# Mutations in a nanobody designed against a Roseovarius DUF6894 family protein

Target, a DUF6894 family protein from Roseovarius: MAHFYFDVNDGRKRSVDDYGVTYNIKDEAKQAAMRELSLIIRDDLPDGERANYVVTVRDETSTPIYVVMAAVMGESLLEYT

Starting nanobody (numbered sequentially along the chain): QVQLVESGGGPVEAGGSLRLSCAASGRDVSSVNIAWFRQAPGKEREFLSVLYGDGDAISIADSVKGRFTMSRDPAKITVYLQMNGLKPEDTAVYYCAASQRLALFLRDRYEDYYDWGQGTQVTVSS

Predicted starting complex, target first:
């Protein structure tokens, strides 16, 4: 079993994970961080602005071991026909 | 939409044990995240634990870590909360709740769970 913490910064708020997640298979934390990033983007995508999302994985000693980041940008395109 | 039914509550002496069950049914029940919350009189609902539907990964609140454990039957339709070393302050209505796509940082927010059971009373006497 392995226990990891997933901290989130979504450009507006920083959330420190005090609970963590326990996995039976220790190599799941990287995939979990990627999945967390996708869920944050789905639920919090800002209209017409840049958004930067950072998920940081910490091990049981609070040591950061993995980070995943995404930037989302939207831009209006004017269409003249 | 998931239907949830809790059972297994009741009176118990301090130091005793209970196992609560949450029977889940409905669409996509095998992939839903199922959590336990409790509500003592005059308090807000308190997050206890969640089992994530995409595996067997678990988060548990520090207030009950080491005393409460969460598990699922092999068929993935019943989730259990094993409660050991019960104390009078554990007296509450215990709820299971479901959410389909739950970000980890929202796991303890009851507002992000959309399907709820009716609850089962646990009363711990001193």

All structures and binding effects described here are model predictions, and experiments might show something different.

## 1. D54K and L102A

D54K with L102A is predicted to bind much more weakly than the starting design, which is the first reference. In that reference, CDR2 residue D54 forms a salt bridge with target R35, while CDR3 residue L102 only grazes target L39. The variant cannot be placed reliably on the target. A lysine facing R35 could turn attraction into repulsion, but the effects of the two mutations cannot be separated.

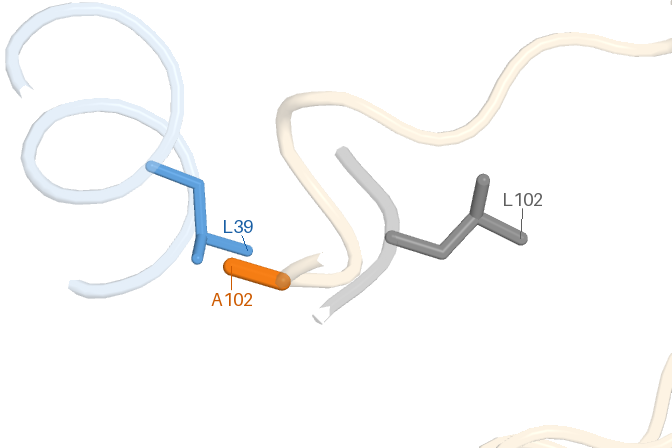
L102A near target L39, overlaid on the reference pose, with the old side chain in gray, the new one in orange and target residues in blue. These views use one predicted model apiece and draw its polar contacts as dashes; a bond that most other predictions lack is treated as absent in the text.

## 2. D54A and D56N

Combining D54A and D56N in CDR2 gives a large predicted loss, and the binding mode becomes uncertain. Alanine removes the carboxylate that pairs with target R35. Asparagine neutralizes D56, which lies at the fringe of target T22 and N24. D54 has the more substantial contact and is the likelier cause, although neither mutation is tested alone.

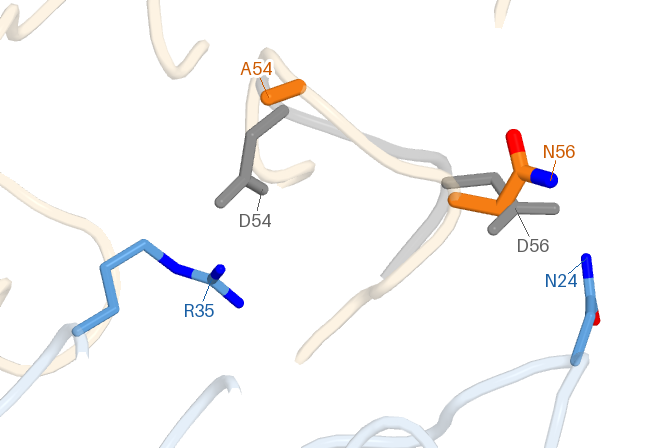
D54A and D56N overlaid on the reference pose, with target N24 and R35.

## 3. A57G

With A57G in CDR2, predicted binding is improved, and this design becomes the reference. A57 packs against Y23 on a target strand, whereas glycine only brushes V21, T22 and Y23. The salt bridge from binder D54 to target R35 also disappears, so the contacts do not explain the gain. Glycine may let the backbone settle more comfortably beside binder I58, which makes a backbone hydrogen bond with target T22.

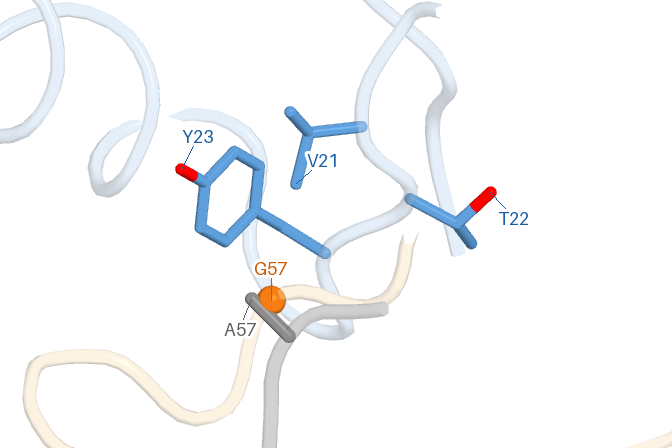
A57G beside target V21, T22 and Y23.

## 4. S59F and L104W

The design carrying S59F and L104W underperforms badly in silico, with no dependable bound structure. In the reference, CDR2 residue S59 hydrogen-bonds to the backbone of target G20. CDR3 residue L104 sits against target F6, V21 and E36, between the strands and a helix, and its backbone hydrogen-bonds to E36. Phenylalanine lacks the serine hydroxyl, and either new ring could crowd its site.

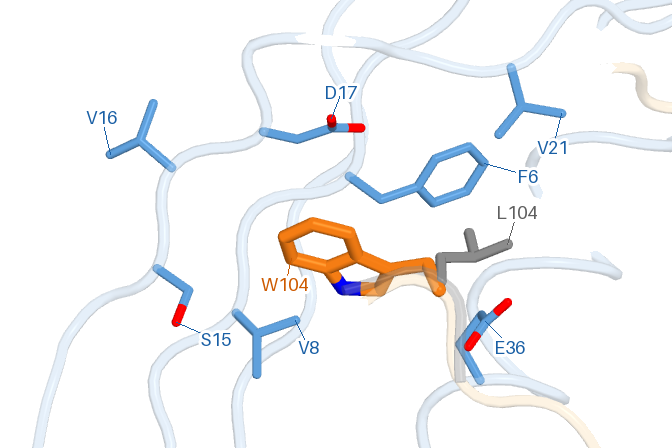
L104W among target residues including F6, V21 and E36.

## 5. S59L and F105N

S59L plus F105N is expected to reduce affinity sharply. Leucine cannot keep the S59 side-chain hydrogen bond to target G20. In CDR3, F105 rests on target I40 and hydrogen-bonds to E36 through its backbone; the small, polar asparagine is a poor substitute for a ring on such a nonpolar surface. The model finds no convincing complex, and either change could be responsible.

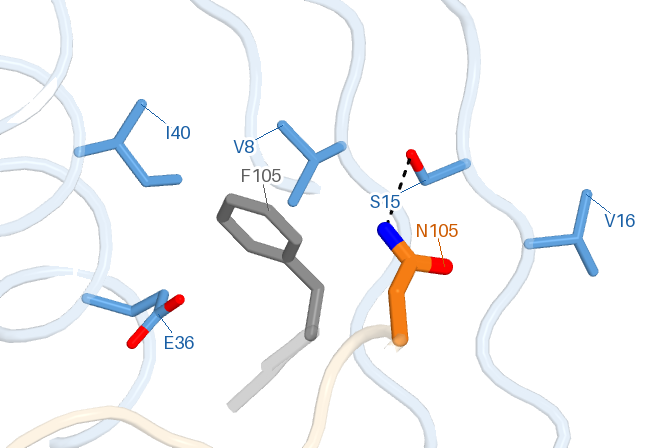
F105N near target V8, E36 and I40.

## 6. R107L

Predicted binding is greatly reduced by R107L alone, and the nanobody's position on the target is left unresolved. R107 in CDR3 engages a target loop through a salt bridge with D17, packing against Y19 and a hydrogen bond to the G20 backbone. Leucine offers a nonpolar surface but neither the charge nor the hydrogen-bond donors, which suggests that the polar end of arginine matters here.

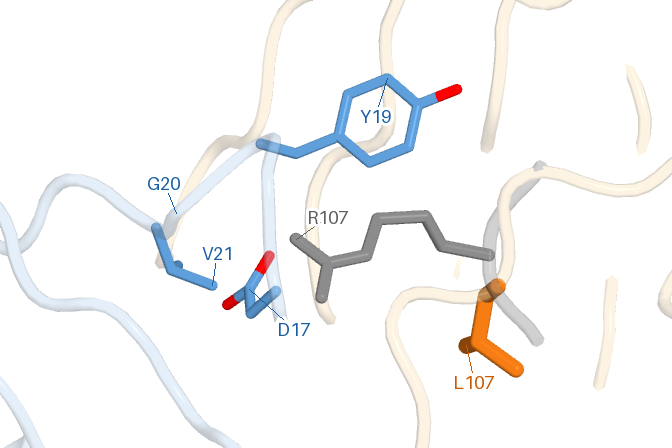
R107L overlaid on the reference pose, with target D17, Y19, G20 and V21.

## 7. D108L

D108L, at the next CDR3 position, produces a large predicted loss. D108 both lies against target Y19 and hydrogen-bonds to it, whereas the leucine variant yields no trustworthy model of the complex. Leucine is similar in shape but cannot accept a hydrogen bond. Packing alone therefore seems insufficient, though the aspartate may also help to shape CDR3.

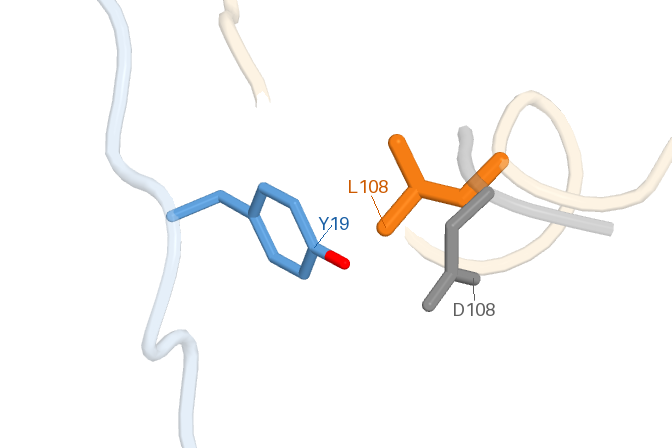
D108L beside target Y19.

## 8. D54E

D54E leaves predicted binding essentially unchanged and is not carried forward. In the A57G reference, D54 lies against target R35 without a salt bridge. The longer glutamate keeps that packing and restores the ion pair, but binder Y52 loses its packing on target V21. These changes may offset each other, or the salt bridge may simply be worth little.

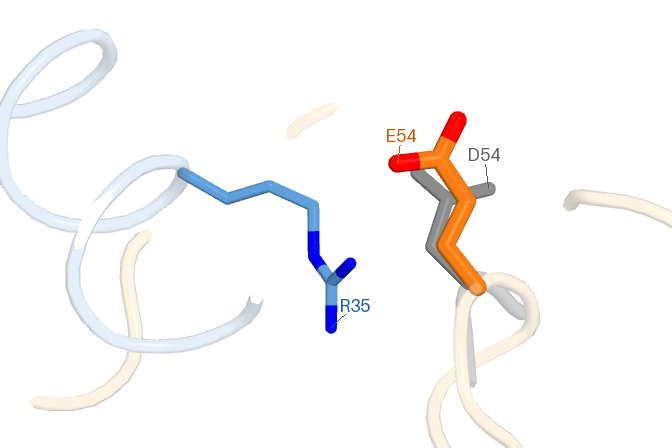
D54E beside target R35.

## 9. A103P and L104I

The CDR3 pair A103P and L104I outperforms the reference in silico and replaces it. A103 makes only glancing contact with target E36 and L39, while proline packs against L39. Isoleucine preserves the contacts of L104 with target F6, V21 and E36, including the backbone hydrogen bond. Elsewhere, binder F105 gains packing on target V8, and binder D56 comes close to the like-charged target E28.

Proline and the β-branched isoleucine both restrict the backbone, so together they may hold the loop in a shape that fits this largely nonpolar patch. Neither can be credited alone.

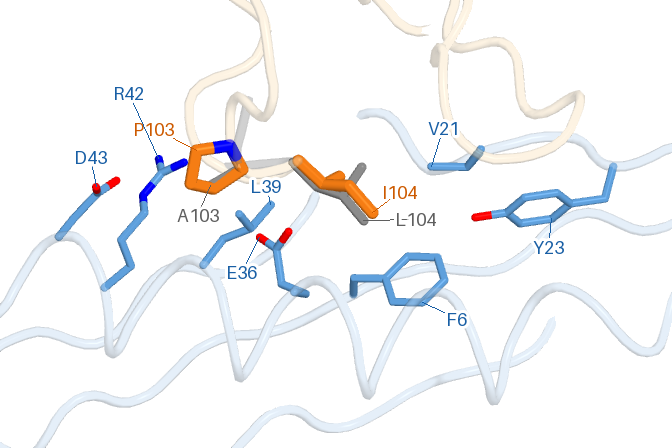
A103P and L104I with target residues including F6, V21, E36 and L39.

## 10. D56K and L102K

Introducing D56K and L102K together is predicted to weaken binding considerably. K56 replaces the like-charge approach to target E28 with a salt bridge and packs on Y23 and E28. Binder D54 gains contacts with target Y23 and a salt bridge with R35, but loses its backbone hydrogen bond to R35. K102, like the leucine before it, stays peripheral, skimming target E36 and L39.

In CDR3, however, P103 comes away from target L39 and F105 loses its backbone hydrogen bond to E36. The seating of this loop may matter more than the added ion pairs, although it is unclear which lysine disturbs it.

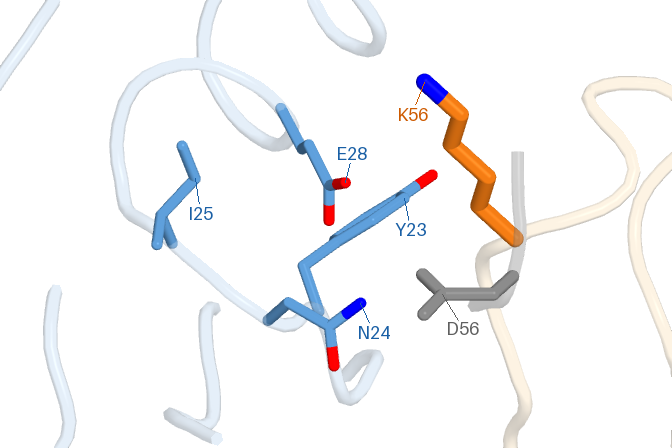
D56K near target Y23, N24, I25 and E28.

## 11. G57Q and L102D

G57Q with L102D falls far below the reference in predicted binding, and no reliable pose emerges. Glutamine adds a long side chain where G57 skirts target V21, T22 and Y23, and where even alanine fares worse than glycine. Aspartate brings a charge close to the nonpolar target L39. Every design that alters L102 does poorly, but each carries another mutation, so the role of that leucine remains open.

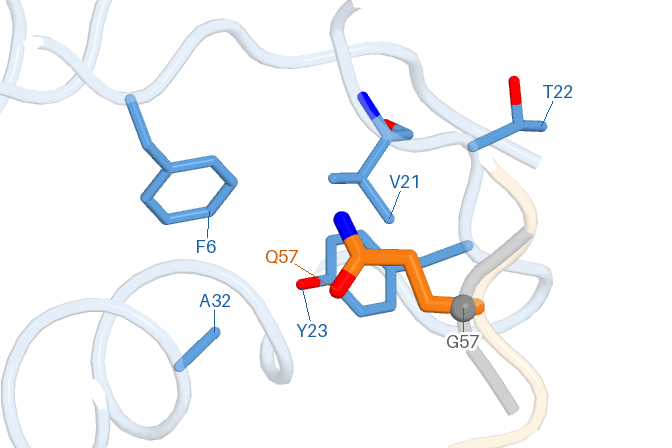
G57Q overlaid on the reference pose, with target residues including V21, T22 and Y23.

## 12. R107F

A steep drop in affinity is expected for R107F, whose bound geometry is uncertain. An aromatic ring could in principle stack on target Y19, but it cannot reproduce the salt bridge to D17 or the hydrogen bond to G20. As with leucine, a hydrophobic side chain appears unable to stand in for the polar contacts of arginine.

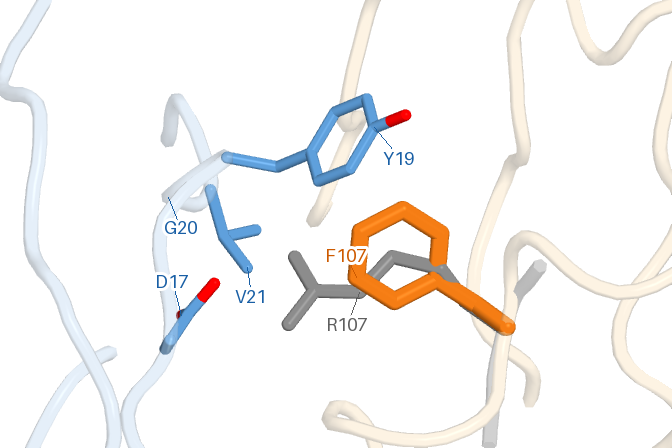
R107F with target D17, Y19, G20 and V21.

## 13. S59L

On its own, S59L causes a large predicted loss and leaves the complex poorly defined. This mutation could thus account for the result of design 5 without any contribution from F105N. Serine reaches the backbone of target G20 with a short side chain. Leucine, like the phenylalanine of design 4, removes the hydroxyl and adds bulk, and either effect could unseat CDR2.

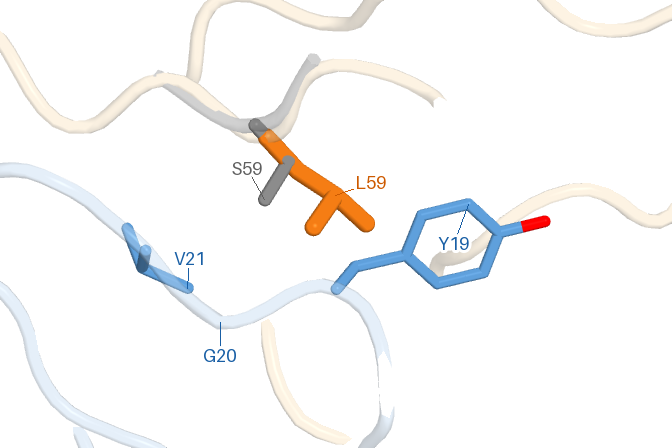
S59L overlaid on the reference pose, with target Y19, G20 and V21.

## 14. D56E and R107M

The D56E and R107M design is predicted to bind far more weakly, and the model does not settle on a binding mode. Glutamate keeps a negative charge at a position close to target E28. Methionine is long and flexible like arginine but cannot replace its polar bonds to target D17 and G20. The earlier results at position 107 point to R107M, though D56E may contribute.

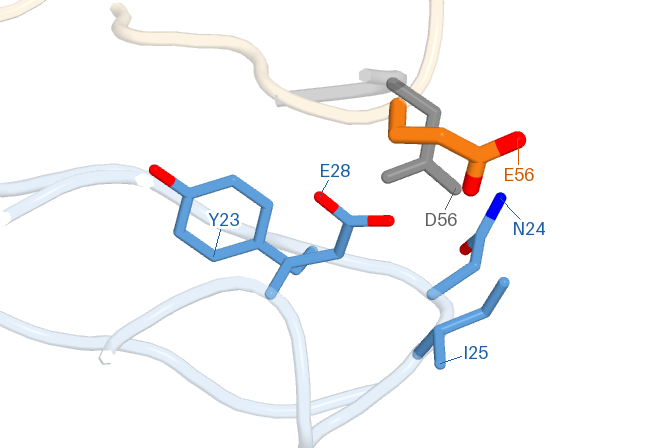
D56E overlaid on the reference pose, with target Y23, N24, I25 and E28.

## 15. R101E

Predicted binding is about the same with R101E, so the reference is retained. CDR3 residue R101 packs on target L39 and makes a backbone hydrogen bond to R42, but holds its positive charge close to that arginine. E101 keeps the hydrogen bond and forms a salt bridge with R42, and binder D54 regains its salt bridge with target R35. The packing on L39 is lost, which may cancel the better charge match.

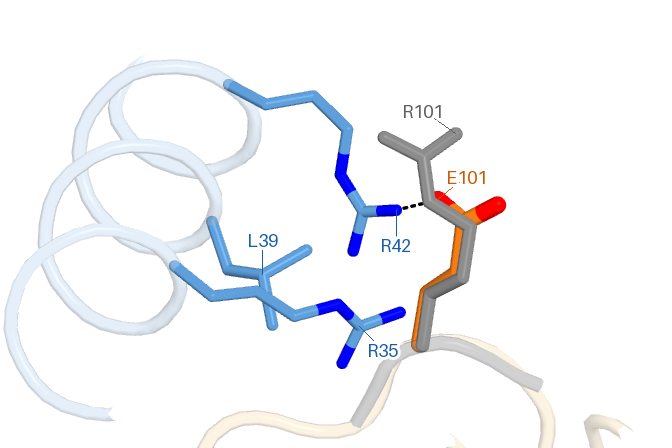
R101E near target R35, L39 and R42.

## 16. P103Y and F105W

P103Y and F105W together strongly reduce predicted binding. Whereas P103 packs only on target L39, tyrosine spreads over E36, L39, I40 and D43, hydrogen-bonding to D43 and the L39 backbone. W105 keeps the contact with target V8 and the backbone bond to E36, adds packing on S15 and E36 and a further hydrogen bond to E36, but leaves I40.

Binder R101 trades its backbone hydrogen bond to target R42 for a salt bridge with D43, and binder I104 loses its packing on target V21. The larger rings probably shift CDR3 out of its preferred position, so the extra contacts do not make a better fit.

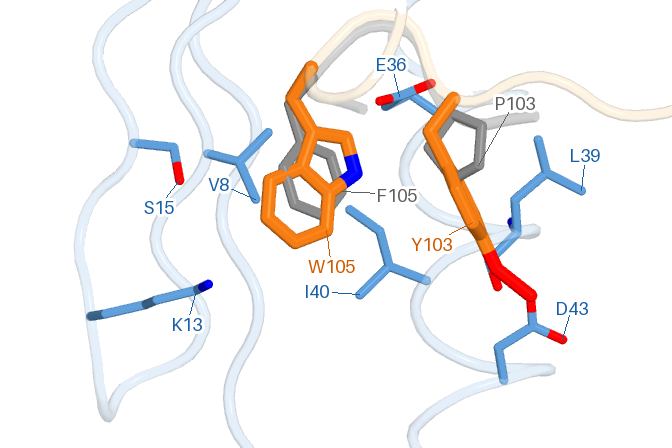
P103Y and F105W with target residues including V8, S15, E36, L39, I40 and D43.

## 17. Y52F and R101E

Y52F combined with R101E gives a predicted gain, and both mutations enter the reference. In CDR2, F52 packs on target V21 just as tyrosine does. E101 again gives up packing on target L39, keeps the backbone hydrogen bond to R42 and turns the like-charge approach into a salt bridge. Binder D56 is also no longer close to target E28.

Because R101E alone is neutral, the gain appears to require Y52F, by itself or in combination. Removing a hydroxyl may suit the nonpolar surroundings of V21, although the contacts at position 52 show no difference.

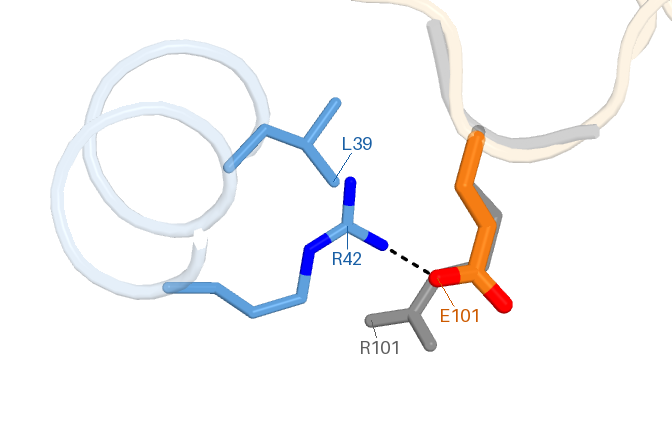
R101E with target L39 and R42.

## 18. G55L

G55L in CDR2 performs on a par with the reference in silico and is not adopted. G55 makes only marginal contact with target Y23, E28 and R35, while leucine packs against Y23, E28, Q31 and A32. There is evidently room for a side chain in the model, but covering this partly polar surface may gain no more than the loop loses in giving up glycine.

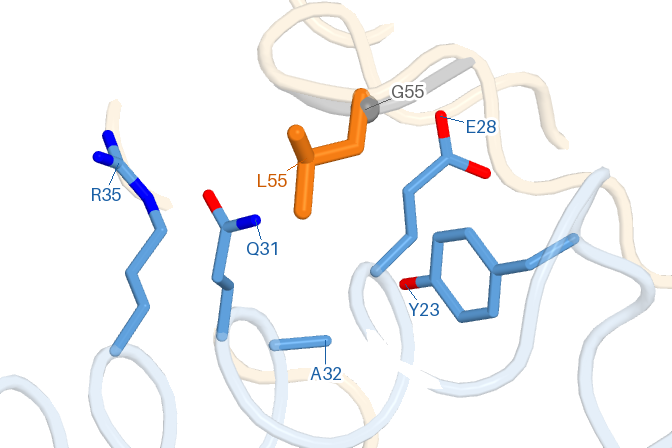
G55L among target Y23, E28, Q31, A32 and R35.

## Final design

Design 17 is the best overall. It carries Y52F, A57G, R101E, A103P and L104I, has a confidently modelled interface, and is predicted to bind much more tightly than the starting nanobody.

Final sequence: QVQLVESGGGPVEAGGSLRLSCAASGRDVSSVNIAWFRQAPGKEREFLSVLFGDGDGISIADSVKGRFTMSRDPAKITVYLQMNGLKPEDTAVYYCAASQELPIFLRDRYEDYYDWGQGTQVTVSS

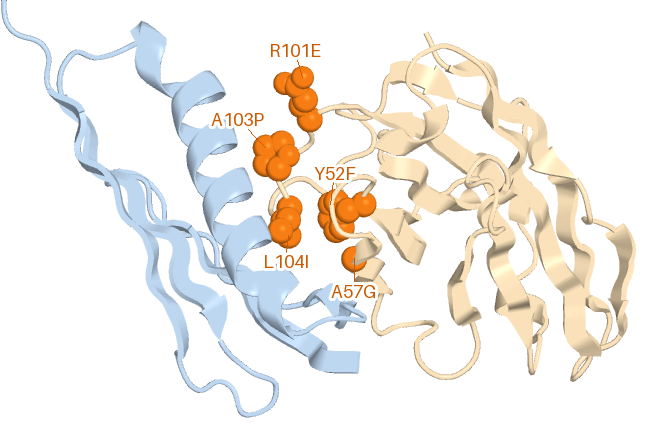
The final complex, with the target in pale blue, the binder in pale orange and the side chains that differ from the start as orange spheres.

## What the predictions favor against this target

At the target loop spanning D17 to G20, the predictions favor precise polar partners in the binder: arginine at 107 for D17, Y19 and G20, aspartate at 108 for Y19, and serine at 59 for the G20 backbone. Framework residue F47 also packs on Y19. Along the adjoining target strand, binder I58 pairs with the T22 backbone, glycine is preferred to alanine at 57, and the best design places F52 against V21.

The target surface formed by F6, V8, L39 and I40 is best matched by the nonpolar binder residues P103, I104 and F105, with the backbones of the last two hydrogen-bonded to target E36. Acidic residues at binder positions 54 and 101 suit target R35 and R42, although adding a salt bridge at either site brings no predicted gain by itself.

The clearest changes to avoid are hydrophobic replacements at binder positions 59, 107 and 108. Larger aromatic rings at 103 to 105, replacement of L102 and loss of the acid at 54 are also disfavored, but only on the evidence of paired mutations. Overall, the predictions favor keeping the polar anchors and refining the shape of CDR2 and CDR3 over simply adding contacts.